Nanobody mutants against a RelE/ParE family toxin

The target is a bacterial type II toxin-antitoxin system toxin of the RelE/ParE family.

Target sequence: MSNLPPTLTVKFFRTESGNEPVREWLIDLPRDDRKAVGTDIKTVQFGWPIGMPVVRKMEPDLWEVRIDLKEKIARVLFTVEARTMVLLHGFIKKSEKTPASDLETARQRKAALKRKR

Starting nanobody, numbered sequentially along its chain: QVQLVESGGGLVQAGGSLRLSCAASGRTSSIDQSAWFRRAPGKEREFVAAITYSRGRPVYTDSVKGRFTISRDHAKNTVSLQMNSLRPEDTAVYYCAAIIYGDDDDLTFVSWGQGTRVTVSA

Backbone model:
């Protein structure tokens, strides 16, 4: 009863050097913010596919989890491959638009993921 | 652990209303978010609504905005989903879920109810 499977498996993007940028970013967040981000990722994991206001589609194969924190906004960019949600980039947002640099970081990591297979 | 029991499902004509309830028991102080999901026959589970206890306002999927309202009664450890202006496409099994954080910051868990069936006839 209490063990319905998630729709997606969640993985952290891993760089060629073995670092996991989103995991590192989460560890550096204050505890309450890290929990809020984790909760909203869980909602996506169990409710996929899911749209606004929880997830925004940015472009083909690239989505953004929208996390409202107490006095700031967090975003987590991700892609989905074969029912795996790969977390590409996390950041604190200062404006309504996702900055071009954050989008480009996520695009580069998505491309690197696809080159590995 | 947290146990969840849904109630309030049933058969209703299009345009009607139902109120679903989700009663939580056990370690309820650990719940960070309560949510409703639904699964229509032959379809995958979809998100309906959520209420996060520590932050933010309730969140709804687009198809139910303005018709459904999620609310929480902390004293009774109950989360409700008021469903108005029901349509045949709302027919589904509705599941209550709780996202629970443990004492370890790295652990969050999802607990589910057994589901309650809602049938909306034309």
């Amino acid at each position: 009863m209490s063990n319905l499977p998630p729709t997606l498996t969640v993985k952290f993007f891993r760089t060629e050097s073995g670092n996991e940028p989103v995991r590192e970013w989460l560890i550096d967040l204050p505890r309450d913010d890290r929990k809020a981000v984790g909760t909203d990722i869980k909602t996506v994991q169990f409710g996929w596919p899911i749209g606004m206001p929880v997830v925004r589609k940015m472009e083909p194969d690239l989505w953004e989890v929208r996390i409202d924190l107490k006095e700031k906004i967090a975003r987590v960019l991700f892609t989905v491959e074969a029912r795996t949600m790969v977390l590409l980039h996390g950041f604190i947002k200062k404006s309504e638009k996702t900055p071009a640099s954050d989008l480009e970081t996520a695009r580069q990591r998505k491309a690197a993921l696809k080159r590995k297979r | 652990q947290v146990q969840l029991v849904e109630s309030g499902g049933g058969l209703v004509q299009a345009g009607g209303s139902l109120r679903l309830s989700c009663a939580a028991s056990g370690r309820t102080s650990s719940i960070d978010q309560s949510a409703w999901f639904r699964r229509a026959p032959g379809k995958e589970r979809e998100f309906v609504a959520a209420i996060t206890y520590s932050r933010g306002r309730p969140v709804y999927t687009d198809s139910v905005k303005g018709r459904f309202t999620i609310s929480r009664d902390h004293a009774k450890n109950t989360v409700s989903l008021q469903m108005n202006s029901l349509r045949p496409e709302d027919t589904a099994v509705y599941y209550c879920a709780a996202i629970i954080y443990g004492d370890d910051d790295d652990l969050t868990f999802v607990s589910w109810g057994q589901g309650t069936r809602v049938t909306v006839s034309a």

Every structure and binding effect described here is computed rather than measured.

Problem. Is R to N at binder position 55, in CDR2, a predicted gain, loss or wash?

Solution. A large loss. In the starting design, R55 forms a salt bridge with target D40, rests against A36 and hydrogen-bonds to the target backbone at A36 and D68. The mutant cannot be placed reliably on the target. Asparagine probably lacks the reach and charge to do the same work, and the starting design remains the parent sequence.

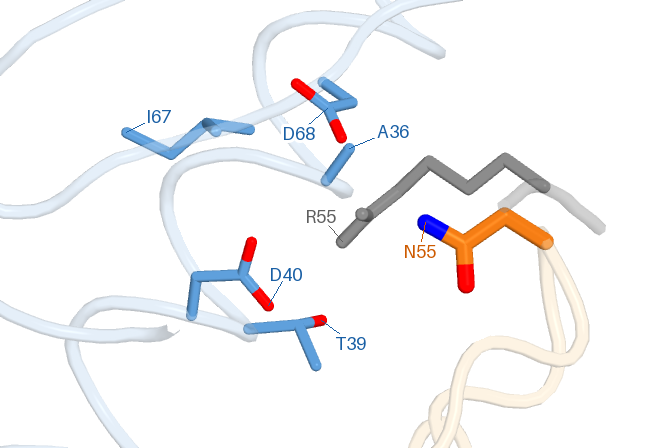
R to N at position 55, with the old side chain gray, the new one orange, and target residues including A36, D40 and D68 blue. The close-ups each come from a single predicted structure, whose polar contacts are dashed; the description keeps to bonds found in a majority of the models.

Problem. Do R to E at binder position 55 and D to I at position 103, in CDR3, strengthen predicted binding?

Solution. No, predicted binding weakens greatly, and both are discarded. No dependable pose emerges. Glutamate would put a negative charge near target D40, whereas binder D103 only grazes target R31 in the parent. Position 55 is the likelier cause, though this mutant does not separate the two.

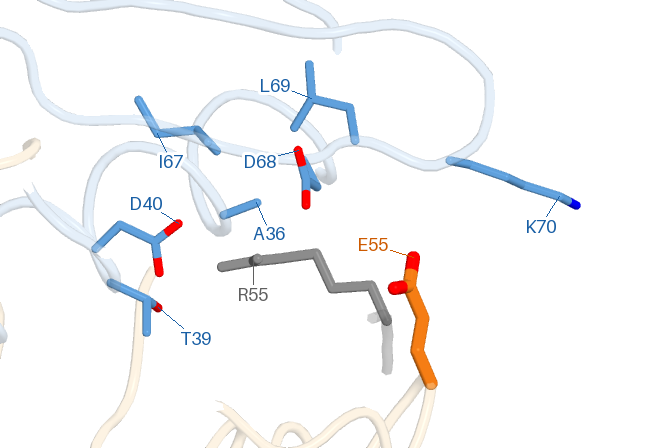
R to E at position 55, laid onto the earlier pose, with target A36, D40 and D68.

Problem. Would you expect I to F at binder position 99, in CDR3, to be a gain or a loss?

Solution. A predicted gain, and this mutant becomes the parent sequence. I99 lies against T39 and K42 on a target helix. F99 keeps those contacts and also reaches T43, although binder V110 loses touch with target K42. The broad aromatic ring plausibly covers the helix more fully.

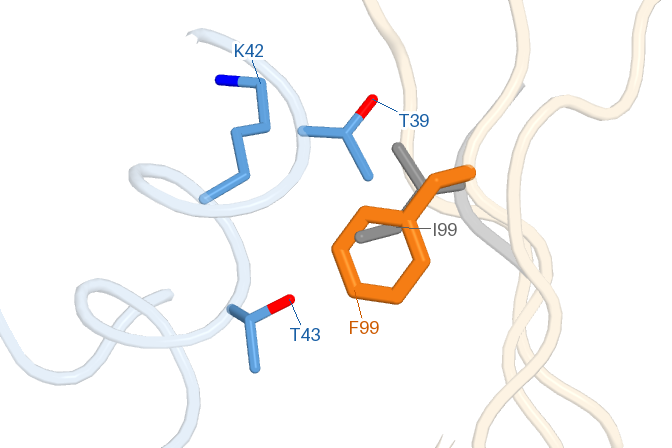
I to F at position 99, with target T39, K42 and T43.

Problem. Do R to A at binder position 55 and Y to F at position 101, in CDR3, reduce the hold on the target?

Solution. Yes, the predicted hold is greatly reduced, so neither is kept. Alanine removes the charged group that pairs with target D40, while phenylalanine removes only the hydroxyl from a ring lying against target K35. The mutant's pose is too uncertain to give contacts, but the missing arginine is the main suspect.

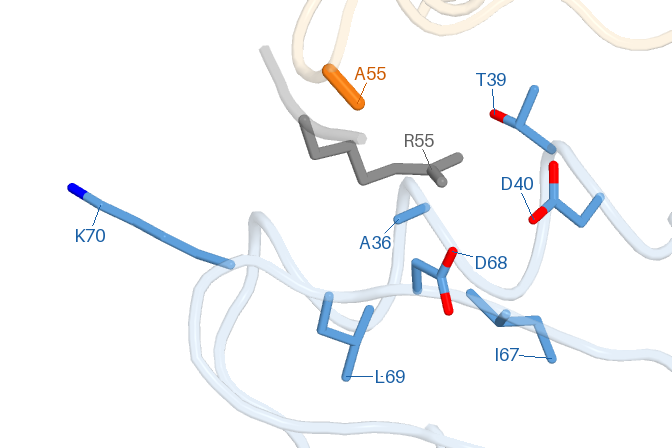
R to A at position 55, with target A36, D40 and D68.

Problem. Is complex formation favoured or disfavoured by D to N at binder position 32, in CDR1?

Solution. Favoured in the prediction, and N32 enters the parent sequence. The mutation removes a negative charge while preserving size. Both side chains hydrogen-bond to target T39, so the contacts do not explain the gain.

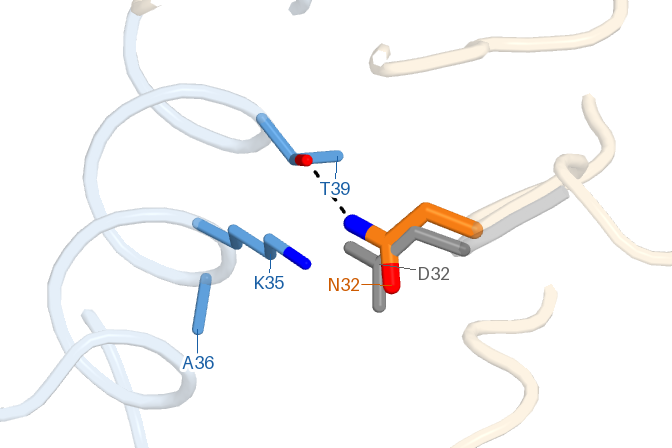
D to N at position 32, with target K35, A36 and T39.

Problem. What is the net effect on binding of N to G at binder position 32?

Solution. A predicted net loss, so N32 stays. The hydrogen bond to target T39 disappears, as does a backbone hydrogen bond between binder T108 and target K42. Glycine offers no polar side chain and may also loosen the loop.

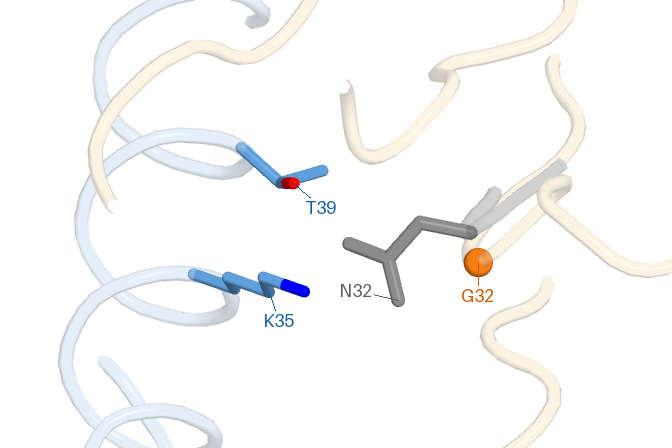
N to G at position 32, with target K35 and T39.

Problem. A quick check on R to G at binder position 55: gain, loss or wash?

Solution. A predicted loss, and the parent sequence stands. Glycine gives up the salt bridge to target D40 and the contacts with D68. Binder Y53 now touches target A36, and binder Y95 trades target L4 for M1, but these changes apparently do not compensate.

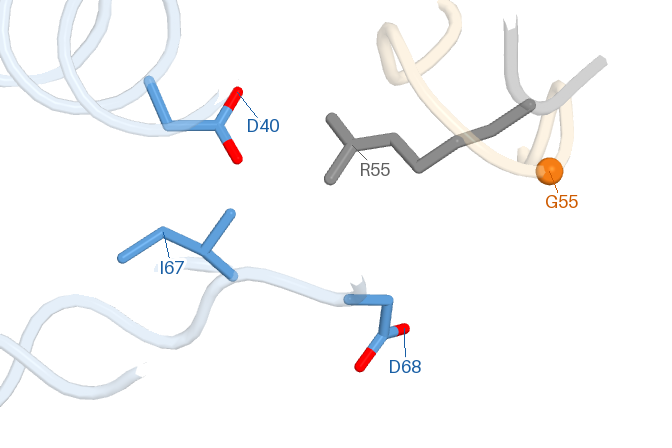
R to G at position 55, with target D40, I67 and D68.

Problem. Do P to L at binder position 58, in CDR2, and T to L at position 108, in CDR3, give stronger binding than the parent sequence?

Solution. Yes, stronger binding is predicted, and both are carried forward. Position 58 has no lasting target contact before or after. L108, like threonine, lies against target K42 and makes a backbone hydrogen bond to it. Elsewhere, binder R55 gains contact with target A36, and binder R57 forms a salt bridge with target D40. Replacing proline may let CDR2 settle differently, and leucine may suit the hydrocarbon stem of K42, but neither mutation can be credited alone.

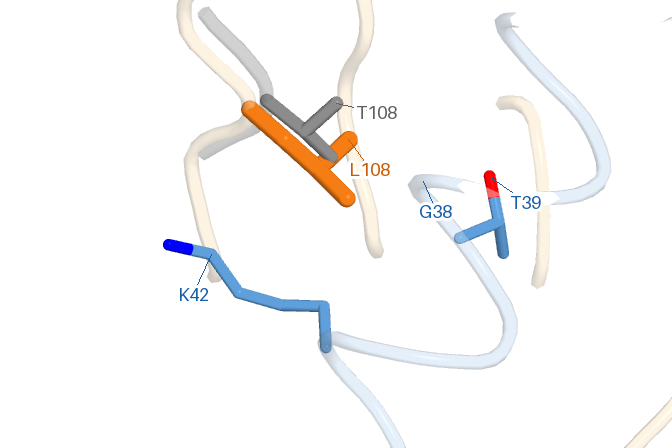
T to L at position 108, with target G38, T39 and K42.

Problem. In your view, are N to D at binder position 32 and R to Y at position 57, in CDR2, together a gain or a loss?

Solution. A predicted loss, and the pair is dropped. D32 gains a salt bridge with target K35, which N32 only brushes. Y57 leans on target D68 but forfeits arginine's salt bridge to target D40 and hydrogen bond to the R66 backbone. Binder R45 also loses its hydrogen bond to target T7. Removing positive charge near D40 may outweigh the new pairing.

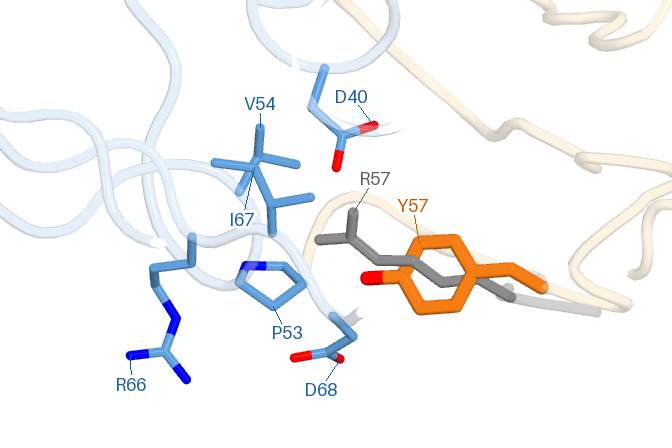
R to Y at position 57, with target D40, R66 and D68.

Problem. Does Q to F at binder position 33, in CDR1, reduce the hold on the target?

Solution. Yes, the predicted hold drops sharply, and Q33 is retained. Glutamine touches target T39 and hydrogen-bonds to T43. Phenylalanine touches T39, K42 and T43 but cannot make that bond, and the pose shifts. Despite some new packing, binder R45 loses its hydrogen bond to the target F46 backbone, and binder F47 and V59 leave target T43 and P53, respectively. The ring may be too bulky for a spot that suits a polar group.

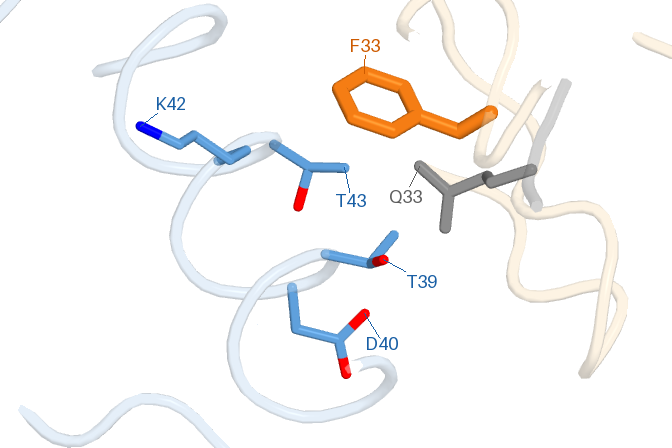
Q to F at position 33, with target T39, K42 and T43.

Problem. With L58 and L108 now present, is complex formation favoured or disfavoured by R to G at binder position 55?

Solution. Strongly disfavoured in the prediction, so R55 remains. Its contacts with target A36, D40 and D68 vanish. Binder R45 and V110 also lose target T7 and K42, respectively, while binder L108 picks up target G38. Neighbouring R57 apparently cannot stand in for R55.

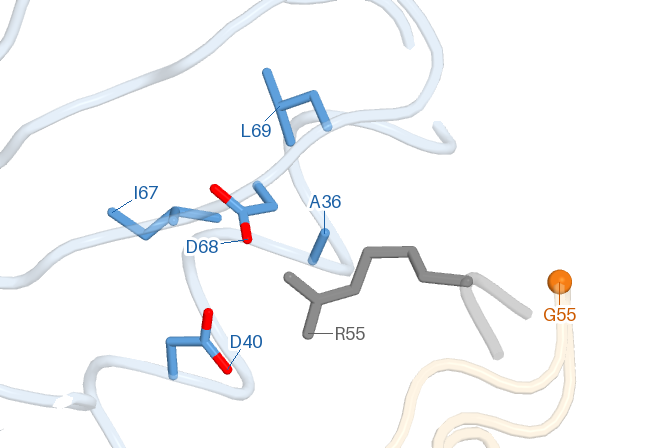
R to G at position 55, with target A36, D40 and D68.

Problem. What is the net effect on binding of D to E at binder position 103?

Solution. Essentially no net effect is predicted, and the parent sequence is unchanged. D103 makes a backbone hydrogen bond to target R31, whereas the longer glutamate has no persistent contact. That bond seems to contribute little.

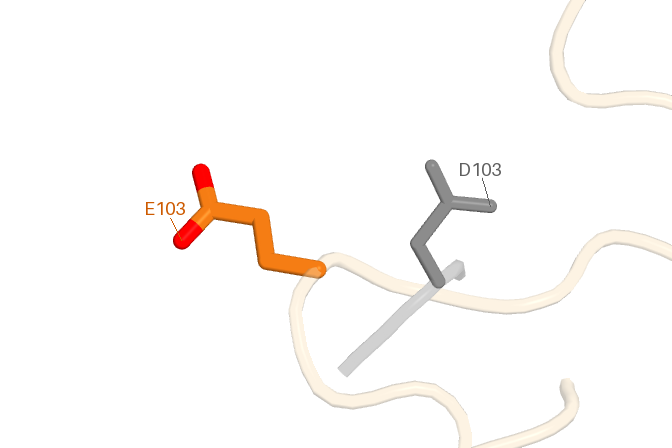
D to E at position 103, with the old binder laid onto the new pose and no target residue near enough to draw.

Problem. Is D to Q at binder position 103 a gain, a loss or a wash?

Solution. A predicted wash, so D103 stays. Glutamine also loses the bond to target R31 and removes the charge as well, suggesting that an acid is not essential here.

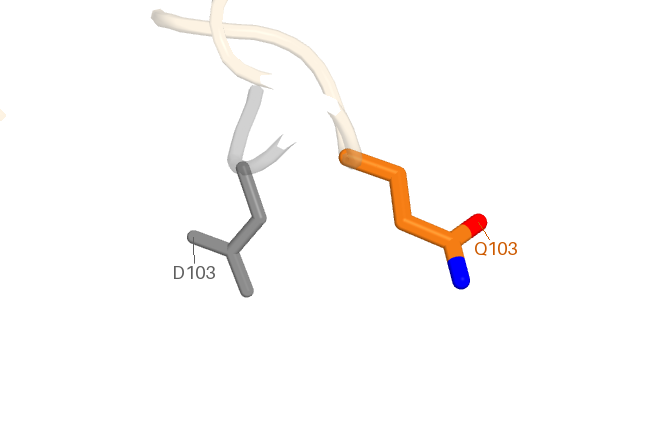
D to Q at position 103, with the old binder laid onto the new pose and no target residue near enough to draw.

Problem. Do G to W at binder position 102 and L to K at position 108, both in CDR3, bring about stronger binding?

Solution. No, predicted binding is far weaker, and neither is kept. G102 skims target R31 and K35, while tryptophan finds no stable partner. K108 keeps the contacts with target K42 but places like charges together. Binder R55 loses target A36 and D40, and binder V110 loses target K42. Added bulk, repulsion or both could be disturbing the wider interface.

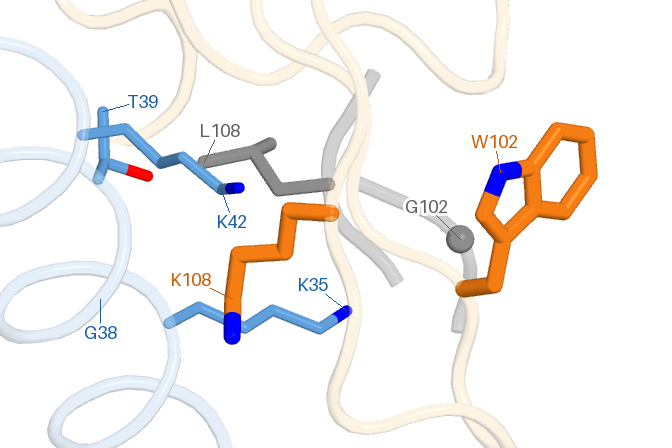
G to W at position 102 and L to K at position 108, with target K35, G38, T39 and K42.

Problem. Would you call N to D at binder position 32 with T to Q at position 52, in CDR2, a gain or a loss?

Solution. A predicted gain, and this mutant becomes the parent sequence. T52 has no regular target contact, but the longer Q52 hydrogen-bonds to target D40. D32 hydrogen-bonds to target T39, which N32 only brushes in this parent. Binder R57 exchanges its D40 salt bridge for contact with target D68 and a hydrogen bond to the L69 backbone. Binder F47 gains target V54, while binder V59 loses target P53. Q52 may free R57 for its new role, although it is never tested alone.

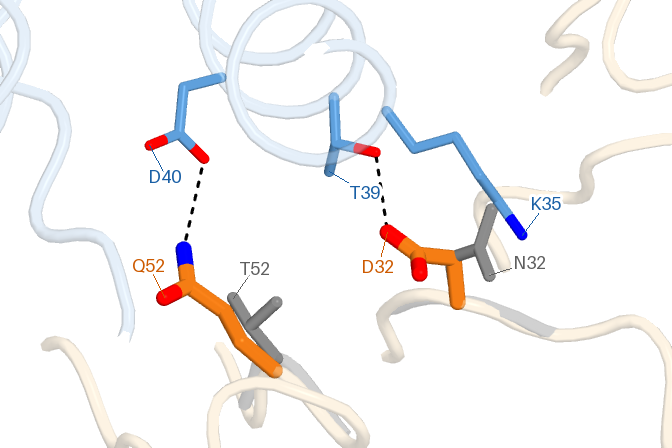
N to D at position 32 and T to Q at position 52, with target K35, T39 and D40.

Problem. Does R to V at binder position 55 reduce the hold on the target?

Solution. Yes, the predicted hold is reduced, and R55 stays. Valine touches target L69 but gives up A36, D40 and D68. Binder R57 loses its bond to the L69 backbone, and binder F37 loses target G47. A small nonpolar contact seems a poor exchange for arginine's polar network.

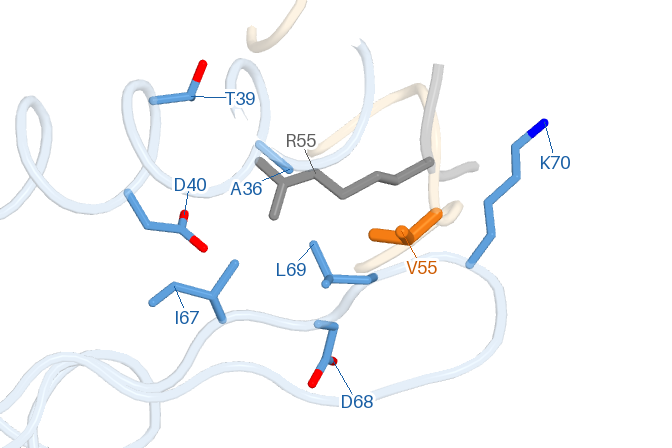
R to V at position 55, with target A36, D40, D68 and L69.

The best design overall carries T to Q at position 52, P to L at position 58, I to F at position 99 and T to L at position 108, with position 32 back at D. It is predicted to bind far better than the start, through a confidently modelled interface.

Final sequence: QVQLVESGGGLVQAGGSLRLSCAASGRTSSIDQSAWFRRAPGKEREFVAAIQYSRGRLVYTDSVKGRFTISRDHAKNTVSLQMNSLRPEDTAVYYCAAFIYGDDDDLLFVSWGQGTRVTVSA

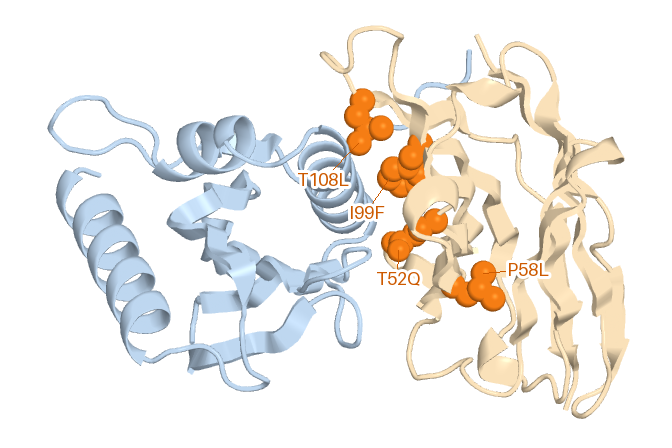
The final complex, with the target pale blue, the binder pale orange and side chains that differ from the start as orange spheres.

Around target D40 and the D68–L69 backbone, the predictions favour long hydrogen-bond donors in CDR2: above all R55, supported by Q52 and R57. Along the target helix bearing T39, K42 and T43, they favour a small polar D or N at binder position 32, a hydrogen-bonding Q at 33 and an aromatic F at 99. Leucines at 58 and 108 are favoured as a pair, and position 103 tolerates D, E or Q. Binder F37, F47, V110 and W112 cover a nonpolar surface including target L4, F46 and I50, with binder R45 bonding to the nearby backbone, though none of these positions is varied.

The predictions argue against replacing R55, putting glycine at 32 or putting phenylalanine at 33. With less certainty, because these mutations come with others, they also discourage tyrosine at 57, tryptophan at 102 and a positive charge at 108 beside target K42.